A phenylalanine on a strand of the target, an antibiotic biosynthesis monooxygenase from Rhizobiaceae, presents its aromatic ring to a 77-residue minibinder. All structures and binding outcomes described here are calculated, and none has been measured.

Target sequence: MSEIQNRRIFRVNRFAVPVEGREEFMALVHRTHEVIRAQPGFVDDLILEQASIAGLFNVITILQFEGEHALQPVIAAVAKSDEEAGIDRQALSRRLGVETNVGFYHRAVLQELLPA

Starting binder sequence: MTIEELFKAKLEGYTLDPDDYGQDEESYDSFLRYMLVHFIEDHGISPRNRDAMARFEAVIEEMKARYREVLAARRAR

Predicted complex (target, then binder):
């Protein structure tokens, strides 16, 4: 239990979504998360939005997986789903003016500092 | 195969697609650092082993240089 939870990988996506594109972009987000939830190694997800003026990071998604081994199958599944739906997510983001930032995280633990 | 060559081989199992890691080098760096933390745990390597860590850092810098080239090619399109 503890070793498995310590290996968890968190992909954090931050999006700056202009207000006029919000509904369409969020539909893609929810669709994408449905695909991801079905994949081996998926643990949990969050889709967060901030009531704010456009141009700030106002949508955050967090995806938790058992480990890095889950990432390639998930990426492939999303790509396959996009292809089947005729979705070009990069073109959609450009058209809607969405800015994206991605980061990968460990779960934070009480730090153990090794002596010098 | 050296331990840093094993690390590099593990990283090379993942594509260098900005659609996977993000449109900047810092996003990719966060993934590489995640991989390093677990690689050294898996191989029983102390993060205080300065020689080993320097070799892993060199691998990370090489992979980031490759990623910079990919990002540059993407922007030229």
């Amino acid at each position: 239990m503890s070793e498995i939870q310590n290996r968890r990988i968190f992909r954090v996506n931050r999006f700056a979504v202009p207000v006029e594109g919000r509904e369409e972009f969020m539909a893609l987000v929810h669709r994408t998360h449905e695909v991801i939830r079905a994949q081996p190694g998926f643990v949990d997800d969050l889709i967060l939005e901030q009531a704010s003026i456009a141009g700030l990071f106002n949508v955050i998604t967090i995806l938790q997986f058992e480990g890095e081994h889950a990432l390639q199958p998930v990426i492939a599944a999303v790509a396959k789903s996009d292809e089947e739906a005729g979705i070009d997510r990069q073109a959609l983001s450009r058209r809607l003016g969405v800015e994206t930032n991605v980061g990968f995280y460990h779960r934070a633990v009480l730090q153990e500092l090794l002596p010098a | 195969m050296t331990i840093e060559e094993l690390f590099k081989a593990k990283l090379e199992g993942y594509t260098l697609d900005p659609d996977d890691y993000g449109q900047d080098e810092e996003s990719y760096d966060s993934f590489l650092r995640y991989m390093l933390v677990h690689f050294i745990e898996d191989h029983g390597i102390s993060p205080r082993n300065r020689d080993a860590m320097a070799r892993f850092e060199a691998v990370i810098e090489e992979m980031k240089a490759r990623y910079r080239e990919v990002l540059a090619a993407r922007r030229a399109r």

That phenylalanine, F104, shares the site with the target's nonpolar I9, L71 and I75 and its charged R7, R11 and E68. In the starting design, helix 2 of the binder lies along the target strand from V102 to H106, while the preceding binder loop reaches target residues R11, Q72, I75 and Q90. Each round mutates the best design so far, called the reference, and is judged against it.

Round 1 makes Y34V in helix 2, where the tyrosine touches target I9, E68 and H106 and hydrogen-bonds to E68 and the R7 backbone. The variant is predicted to bind far more tightly and becomes the reference. Valine sits against target I9, F104, Y105 and H106, while binder F31 gains contact with I9 and E68, and binder H38 hydrogen-bonds to E68. The compact side chain probably lets the helix seat better, outweighing the lost tyrosine bonds.

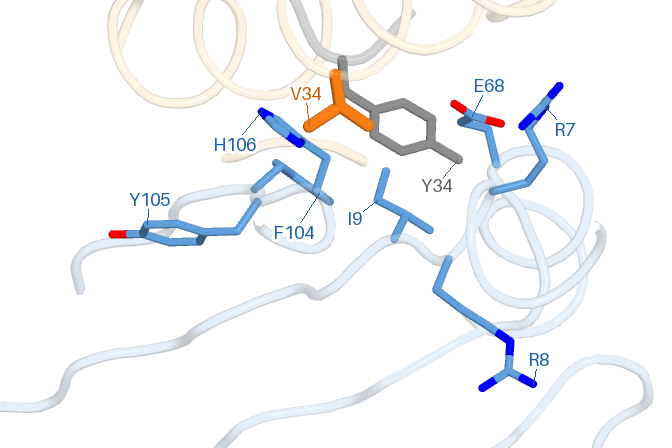
Y34V, with the old side chain in gray, the new one in orange, and target residues including I9, E68, F104 and H106 in blue. The close-ups each come from a single predicted structure, whose polar contacts are dashed; the text counts only contacts that most of the models share.

Round 2 introduces F31D, replacing a helix 2 ring that rests against target I9, E68, L71 and F104. Computed binding goes down sharply. The aspartate holds no lasting contact, and the binder adopts a different pose. A carboxylate is likely a poor match for a largely nonpolar patch bordered by a glutamate.

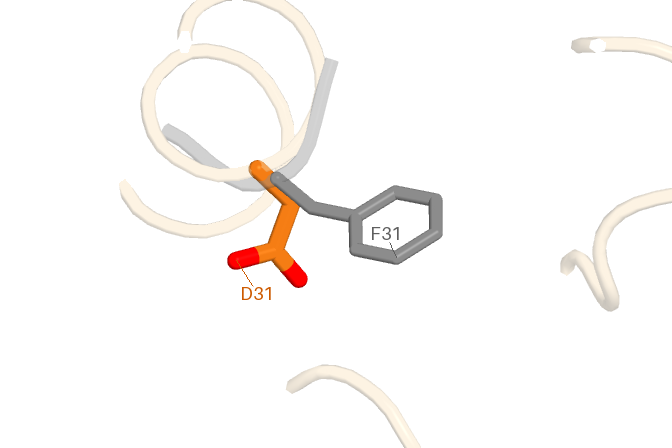
F31D on superimposed binders, with no target residue near enough to draw.

In round 3, R48K alters a binder loop arginine that touches target P115 and hydrogen-bonds to the L114 backbone. The mutation is predicted to be harmless, and the reference stays. Lysine keeps neither interaction, which suggests that these contacts with the target's tail contribute little.

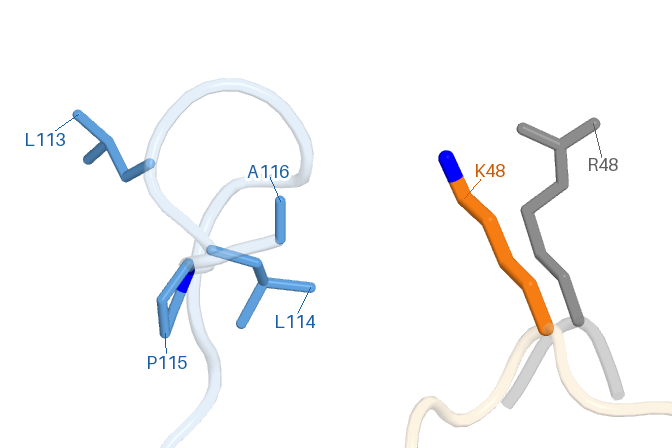
R48K beside target L113, L114, P115 and A116.

Round 4 tests M35I at a helix 2 methionine that leans on target E68. Computed binding is essentially unchanged, and the mutation is not kept. Isoleucine also meets E68, although binder H38 no longer nestles against it. Either nonpolar shape appears adequate here.

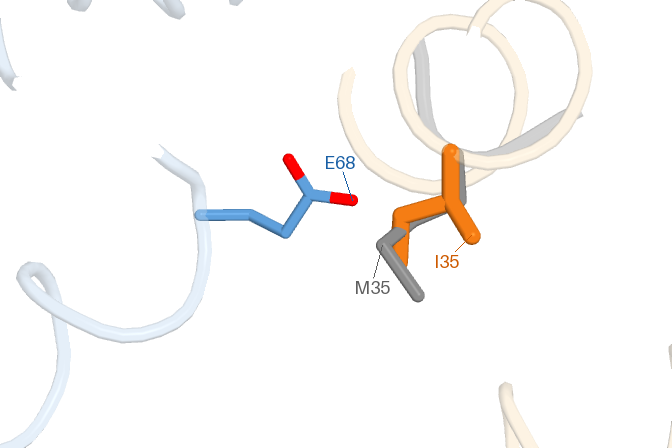
M35I beside target E68.

Round 5 makes E41W, at a helix 2 glutamate that forms a salt bridge with target R7. This variant is predicted to bind much more weakly. The binder takes another pose, with the tryptophan among target R11, L63, F65, L71, V74, I75 and F104. The large ring may be drawn to that nonpolar surface at the expense of the original interface, so an extensively buried residue need not mean a better design.

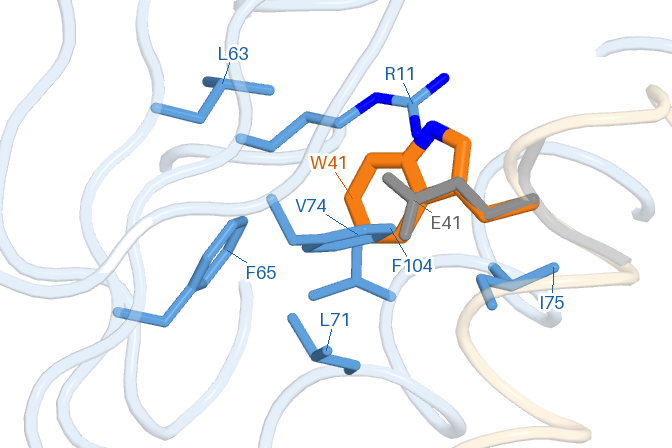
E41W on superimposed binders, with target residues including R11, L71, I75 and F104.

In round 6, V34G removes the helix 2 side chain that contacts target I9, F104, Y105 and H106. The change is predicted to be very harmful. Glycine only grazes target E68 and H106, probably leaving a gap and making the helix less stable. The advantage of valine over tyrosine therefore seems to come from fit, since smaller is not always better.

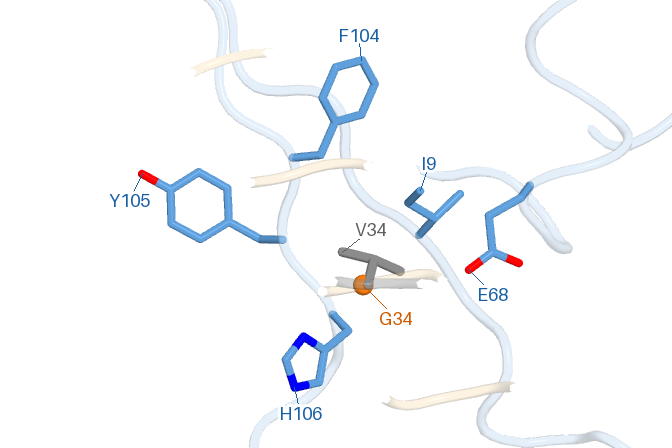
V34G with target I9, E68, F104, Y105 and H106.

Round 7 introduces S27T in helix 2, where serine touches target V102 and hydrogen-bonds to its backbone. Computed binding holds level, leaving the reference in place. Threonine preserves both interactions and reaches target F104; elsewhere, binder Y21 loses F104 and binder T15 meets target Q72. The retained hydroxyl plausibly explains the tolerance.

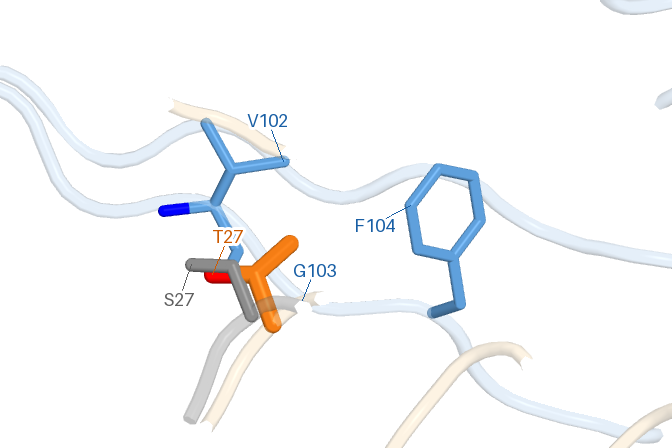
S27T along target V102, G103 and F104.

Round 8 tests V37S, at a helix 2 valine lying against target H106. The variant is predicted to bind about as tightly as the reference and is set aside. Serine still touches H106, though binder F31 and H38 lose their packing with target E68. This position does not appear to require a nonpolar side chain.

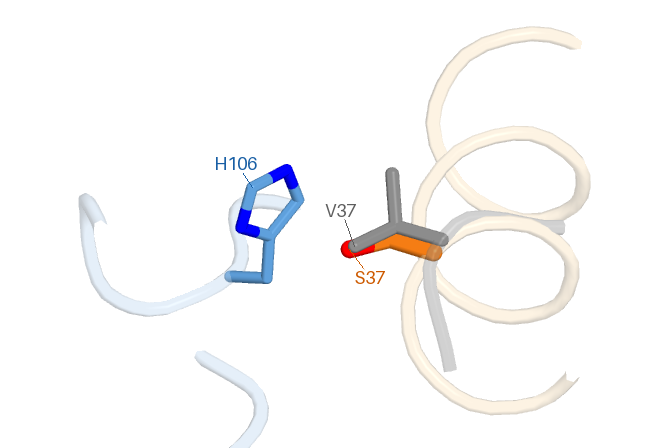
V37S beside target H106.

In round 9, S30W replaces a helix 2 serine that contacts target F104 and hydrogen-bonds to its backbone. Computed binding goes down steeply. Tryptophan touches target I9 and F104, but the hydrogen bond is gone, the pose shifts and binder H38 loses its packing with target E68. There is probably too little room between helix and strand for so large a ring.

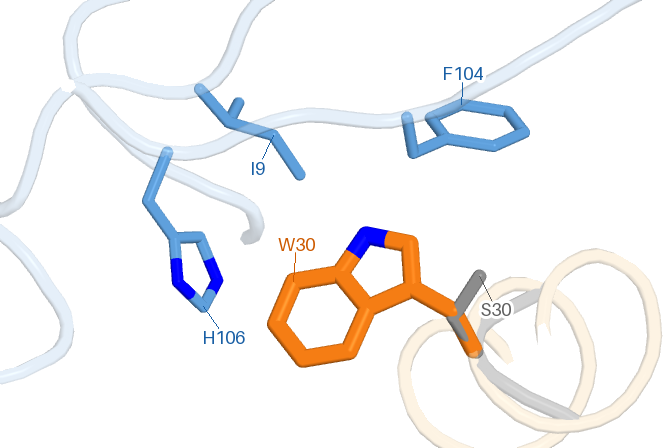
S30W on superimposed binders, with target I9, F104 and H106.

Round 10 combines Y14Q, at a loop tyrosine touching target E68, with V34F, at the helix 2 valine against target I9, F104, Y105 and H106. Together they are predicted to be strongly harmful. The binder cannot be placed reliably, so no new contacts can be read. Crowding at position 34 would agree with the tyrosine result, but the two effects cannot be separated.

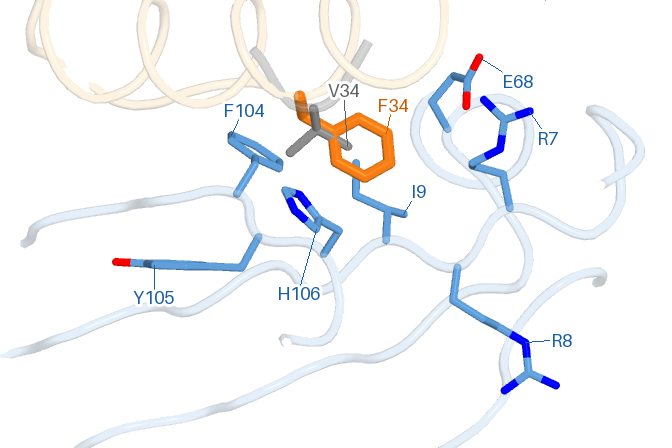
V34F with target residues including I9, F104, Y105 and H106.

Round 11 pairs D19E with E41R. The loop aspartate only brushes target R11, I75 and Q90, while the helix 2 glutamate bridges to target R7. Computed binding scarcely moves, and neither mutation is retained. E19 remains marginal, and R41 touches target N6 and hydrogen-bonds to its backbone. The salt bridge from position 41 thus looks replaceable, which points to the tryptophan itself as the problem in round 5.

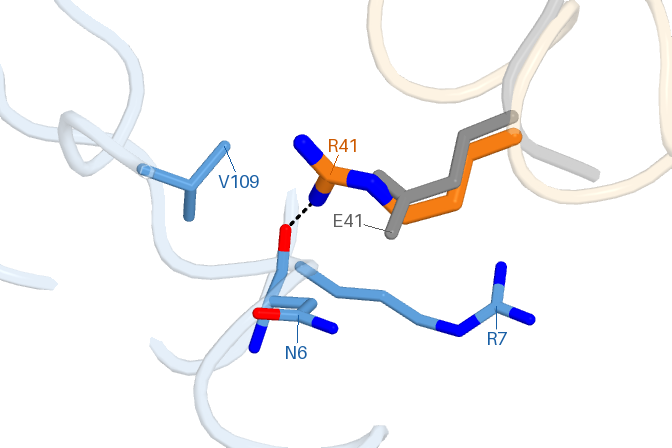
E41R with target N6, R7 and V109.

In round 12, D42R reverses the charge of another helix 2 residue salt-bridged to target R7. The variant is predicted to bind far more weakly. Arginine merely skims target I4 and E68, and the pose shifts. Binder F31 loses target I9 and E68, and new contacts from binder K10, G13 and Y14 do not compensate. Repulsion from R7 in place of attraction is a likely cause.

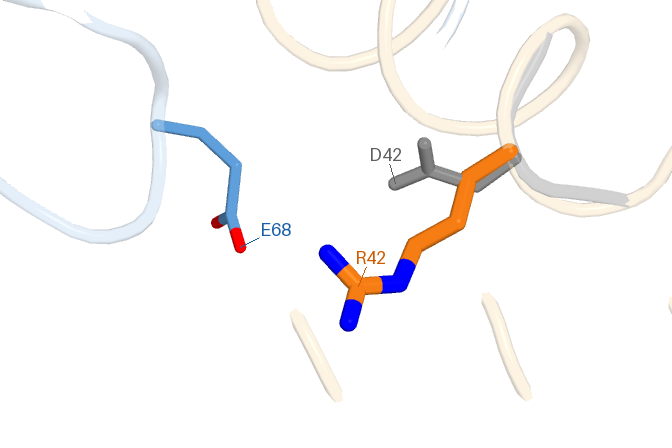
D42R on superimposed binders, with target E68.

Round 13 makes F31M and D42Y in helix 2, changing both the ring against target I9, E68, L71 and F104 and the aspartate paired with target R7. Computed binding goes down by a wide margin. No dependable arrangement of the complex emerges. Loss of the ring, the charge or both could be responsible.

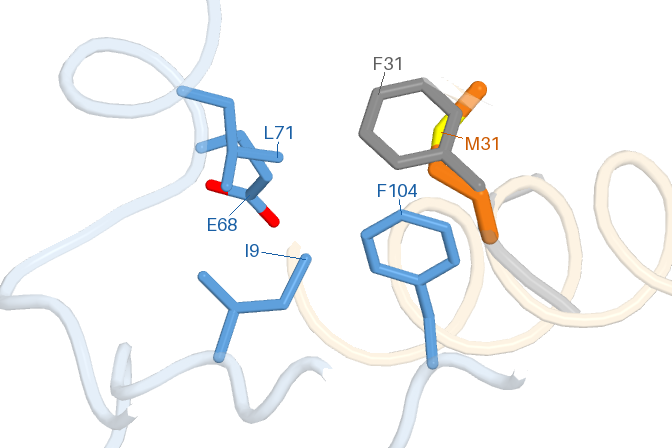
F31M overlaid on the reference, with target I9, E68, L71 and F104.

Round 14 tests R48N at the loop arginine that contacts target L114 and P115. Computed binding stays about where it was, as does the reference. Like lysine, asparagine makes no persistent target contact, strengthening the inference that this interaction is dispensable.

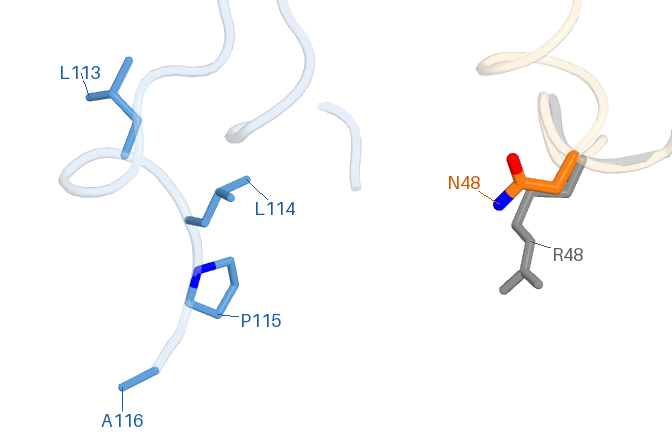
R48N beside target L113, L114, P115 and A116.

In round 15, F31R replaces the helix 2 phenylalanine that meets target I9, E68, L71 and F104. The mutation is predicted to be highly harmful. The binder settles in a different pose, where arginine finds no stable partner. With both charges faring badly, the position seems to depend on nonpolar packing, despite the nearby E68.

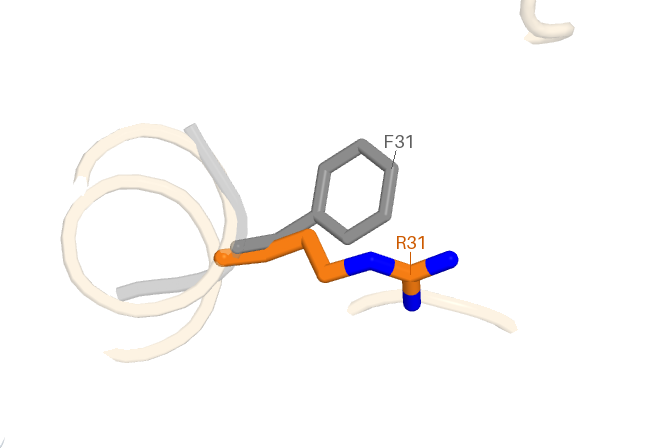
F31R on superimposed binders, with no target residue near enough to draw.

Round 16 introduces D42E, lengthening the helix 2 side chain that pairs with target R7. It is predicted to be harmless but is not carried forward. Glutamate keeps the salt bridge and also lies against R7. Read alongside D42R, this suggests that charge matters more here than exact length.

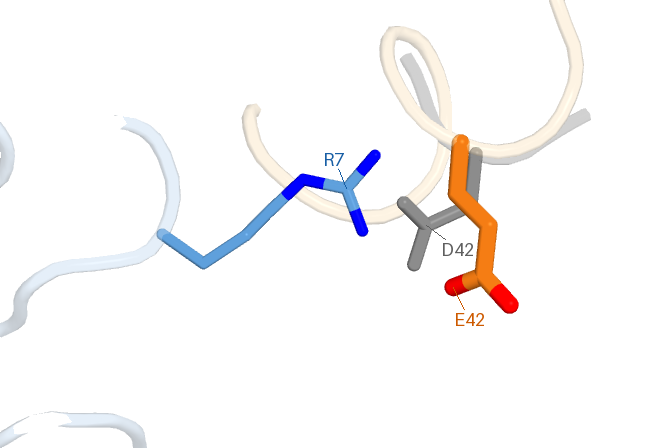
D42E beside target R7.

Round 17 makes D20F in the loop before helix 2, where aspartate touches target I75 and has a backbone hydrogen bond with target R11. Computed binding goes up, and the variant becomes the reference. Phenylalanine keeps that bond and contacts target R11, L71, I75 and F104, probably covering nonpolar surface that a carboxylate suits poorly. Elsewhere, binder Y14 moves from target E68 to L71, binder F31 loses I9 and E68, and binder K10 bridges to E68 while approaching the like-charged R7.

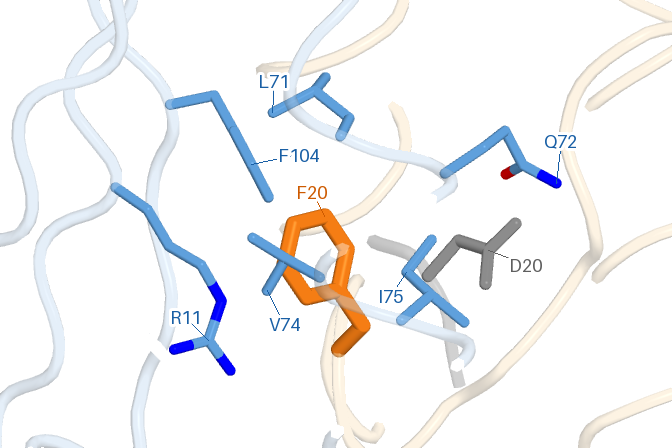
D20F with target R11, L71, Q72, V74, I75 and F104.

In round 18, F20K exchanges that loop ring, set against target R11, L71, I75 and F104, for lysine. The result is predicted to bind much more weakly. The pose changes, and lysine has no sustained contact with the target. A positive charge is presumably unwelcome on a nonpolar patch next to R11.

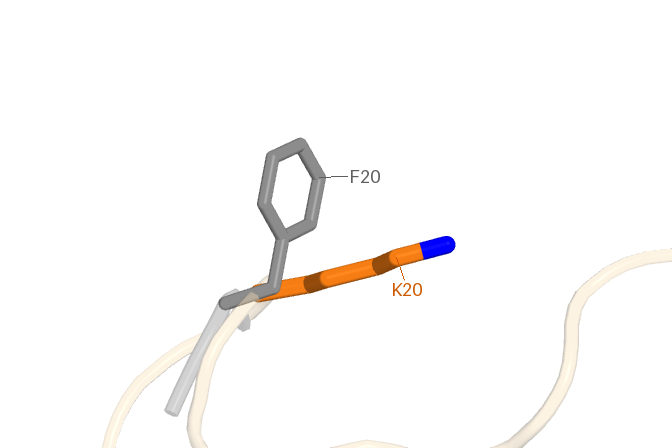
F20K on superimposed binders, with no target residue near enough to draw.

Round 19 combines Y21F, at a loop tyrosine touching target I75 and F104, with R74Y, at a helix 3 arginine touching target Q90. The pair is predicted to be helpful, and both are kept. F21 retains the same partners, Y74 adds a backbone hydrogen bond to its Q90 contact, and binder R77 gains one with target R94. Binder Y14 regains target E68 and F31 regains I9, while binder D17 loses I75 and H38 loses I9. Binder D19 also leaves the vicinity of the like-charged target D82. The added bonds and reduced repulsion may explain the gain, but neither mutation can be credited alone.

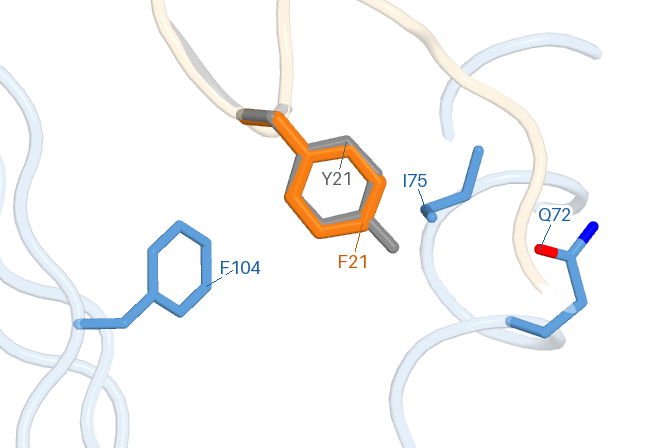
Y21F with target Q72, I75 and F104.

The best design overall is the round 19 variant, which carries D20F, Y21F, Y34V and R74Y and is predicted to bind far more tightly than the start.

Final binder sequence: MTIEELFKAKLEGYTLDPDFFGQDEESYDSFLRVMLVHFIEDHGISPRNRDAMARFEAVIEEMKARYREVLAAYRAR

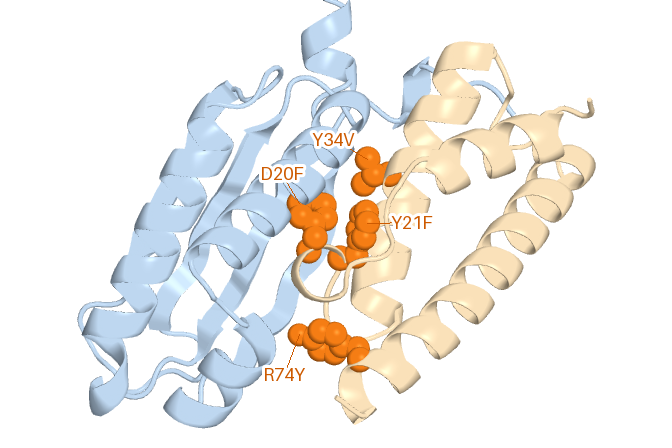
The whole final complex, with the target in pale blue, the binder in pale orange and the side chains changed by D20F, Y21F, Y34V and R74Y as orange spheres.

The predictions favor a binder that covers the target's I9, L71, I75 and F104 with well-fitted nonpolar side chains: phenylalanine at binder positions 20 and 31, and a compact valine at 34. Around this core, they favor a small hydrogen-bonding residue such as serine at 30, facing the target F104 backbone, and aspartate or glutamate at 42, facing target R7. Serine and threonine serve about equally at 27, and F21 and Y74 are favored as a pair. Binder positions 35, 37 and 48 tolerate the substitutions tried, as do 19 and 41 when D19E and E41R come together.

The changes to avoid, on the same computed evidence, are a charge at binder position 20 or 31, glycine or a bulky aromatic ring at 34, arginine at 42, and tryptophan at 30 or 41. Added nonpolar bulk appears to help where it fits the existing pose, as at position 20, and to cost predicted binding where it displaces the binder.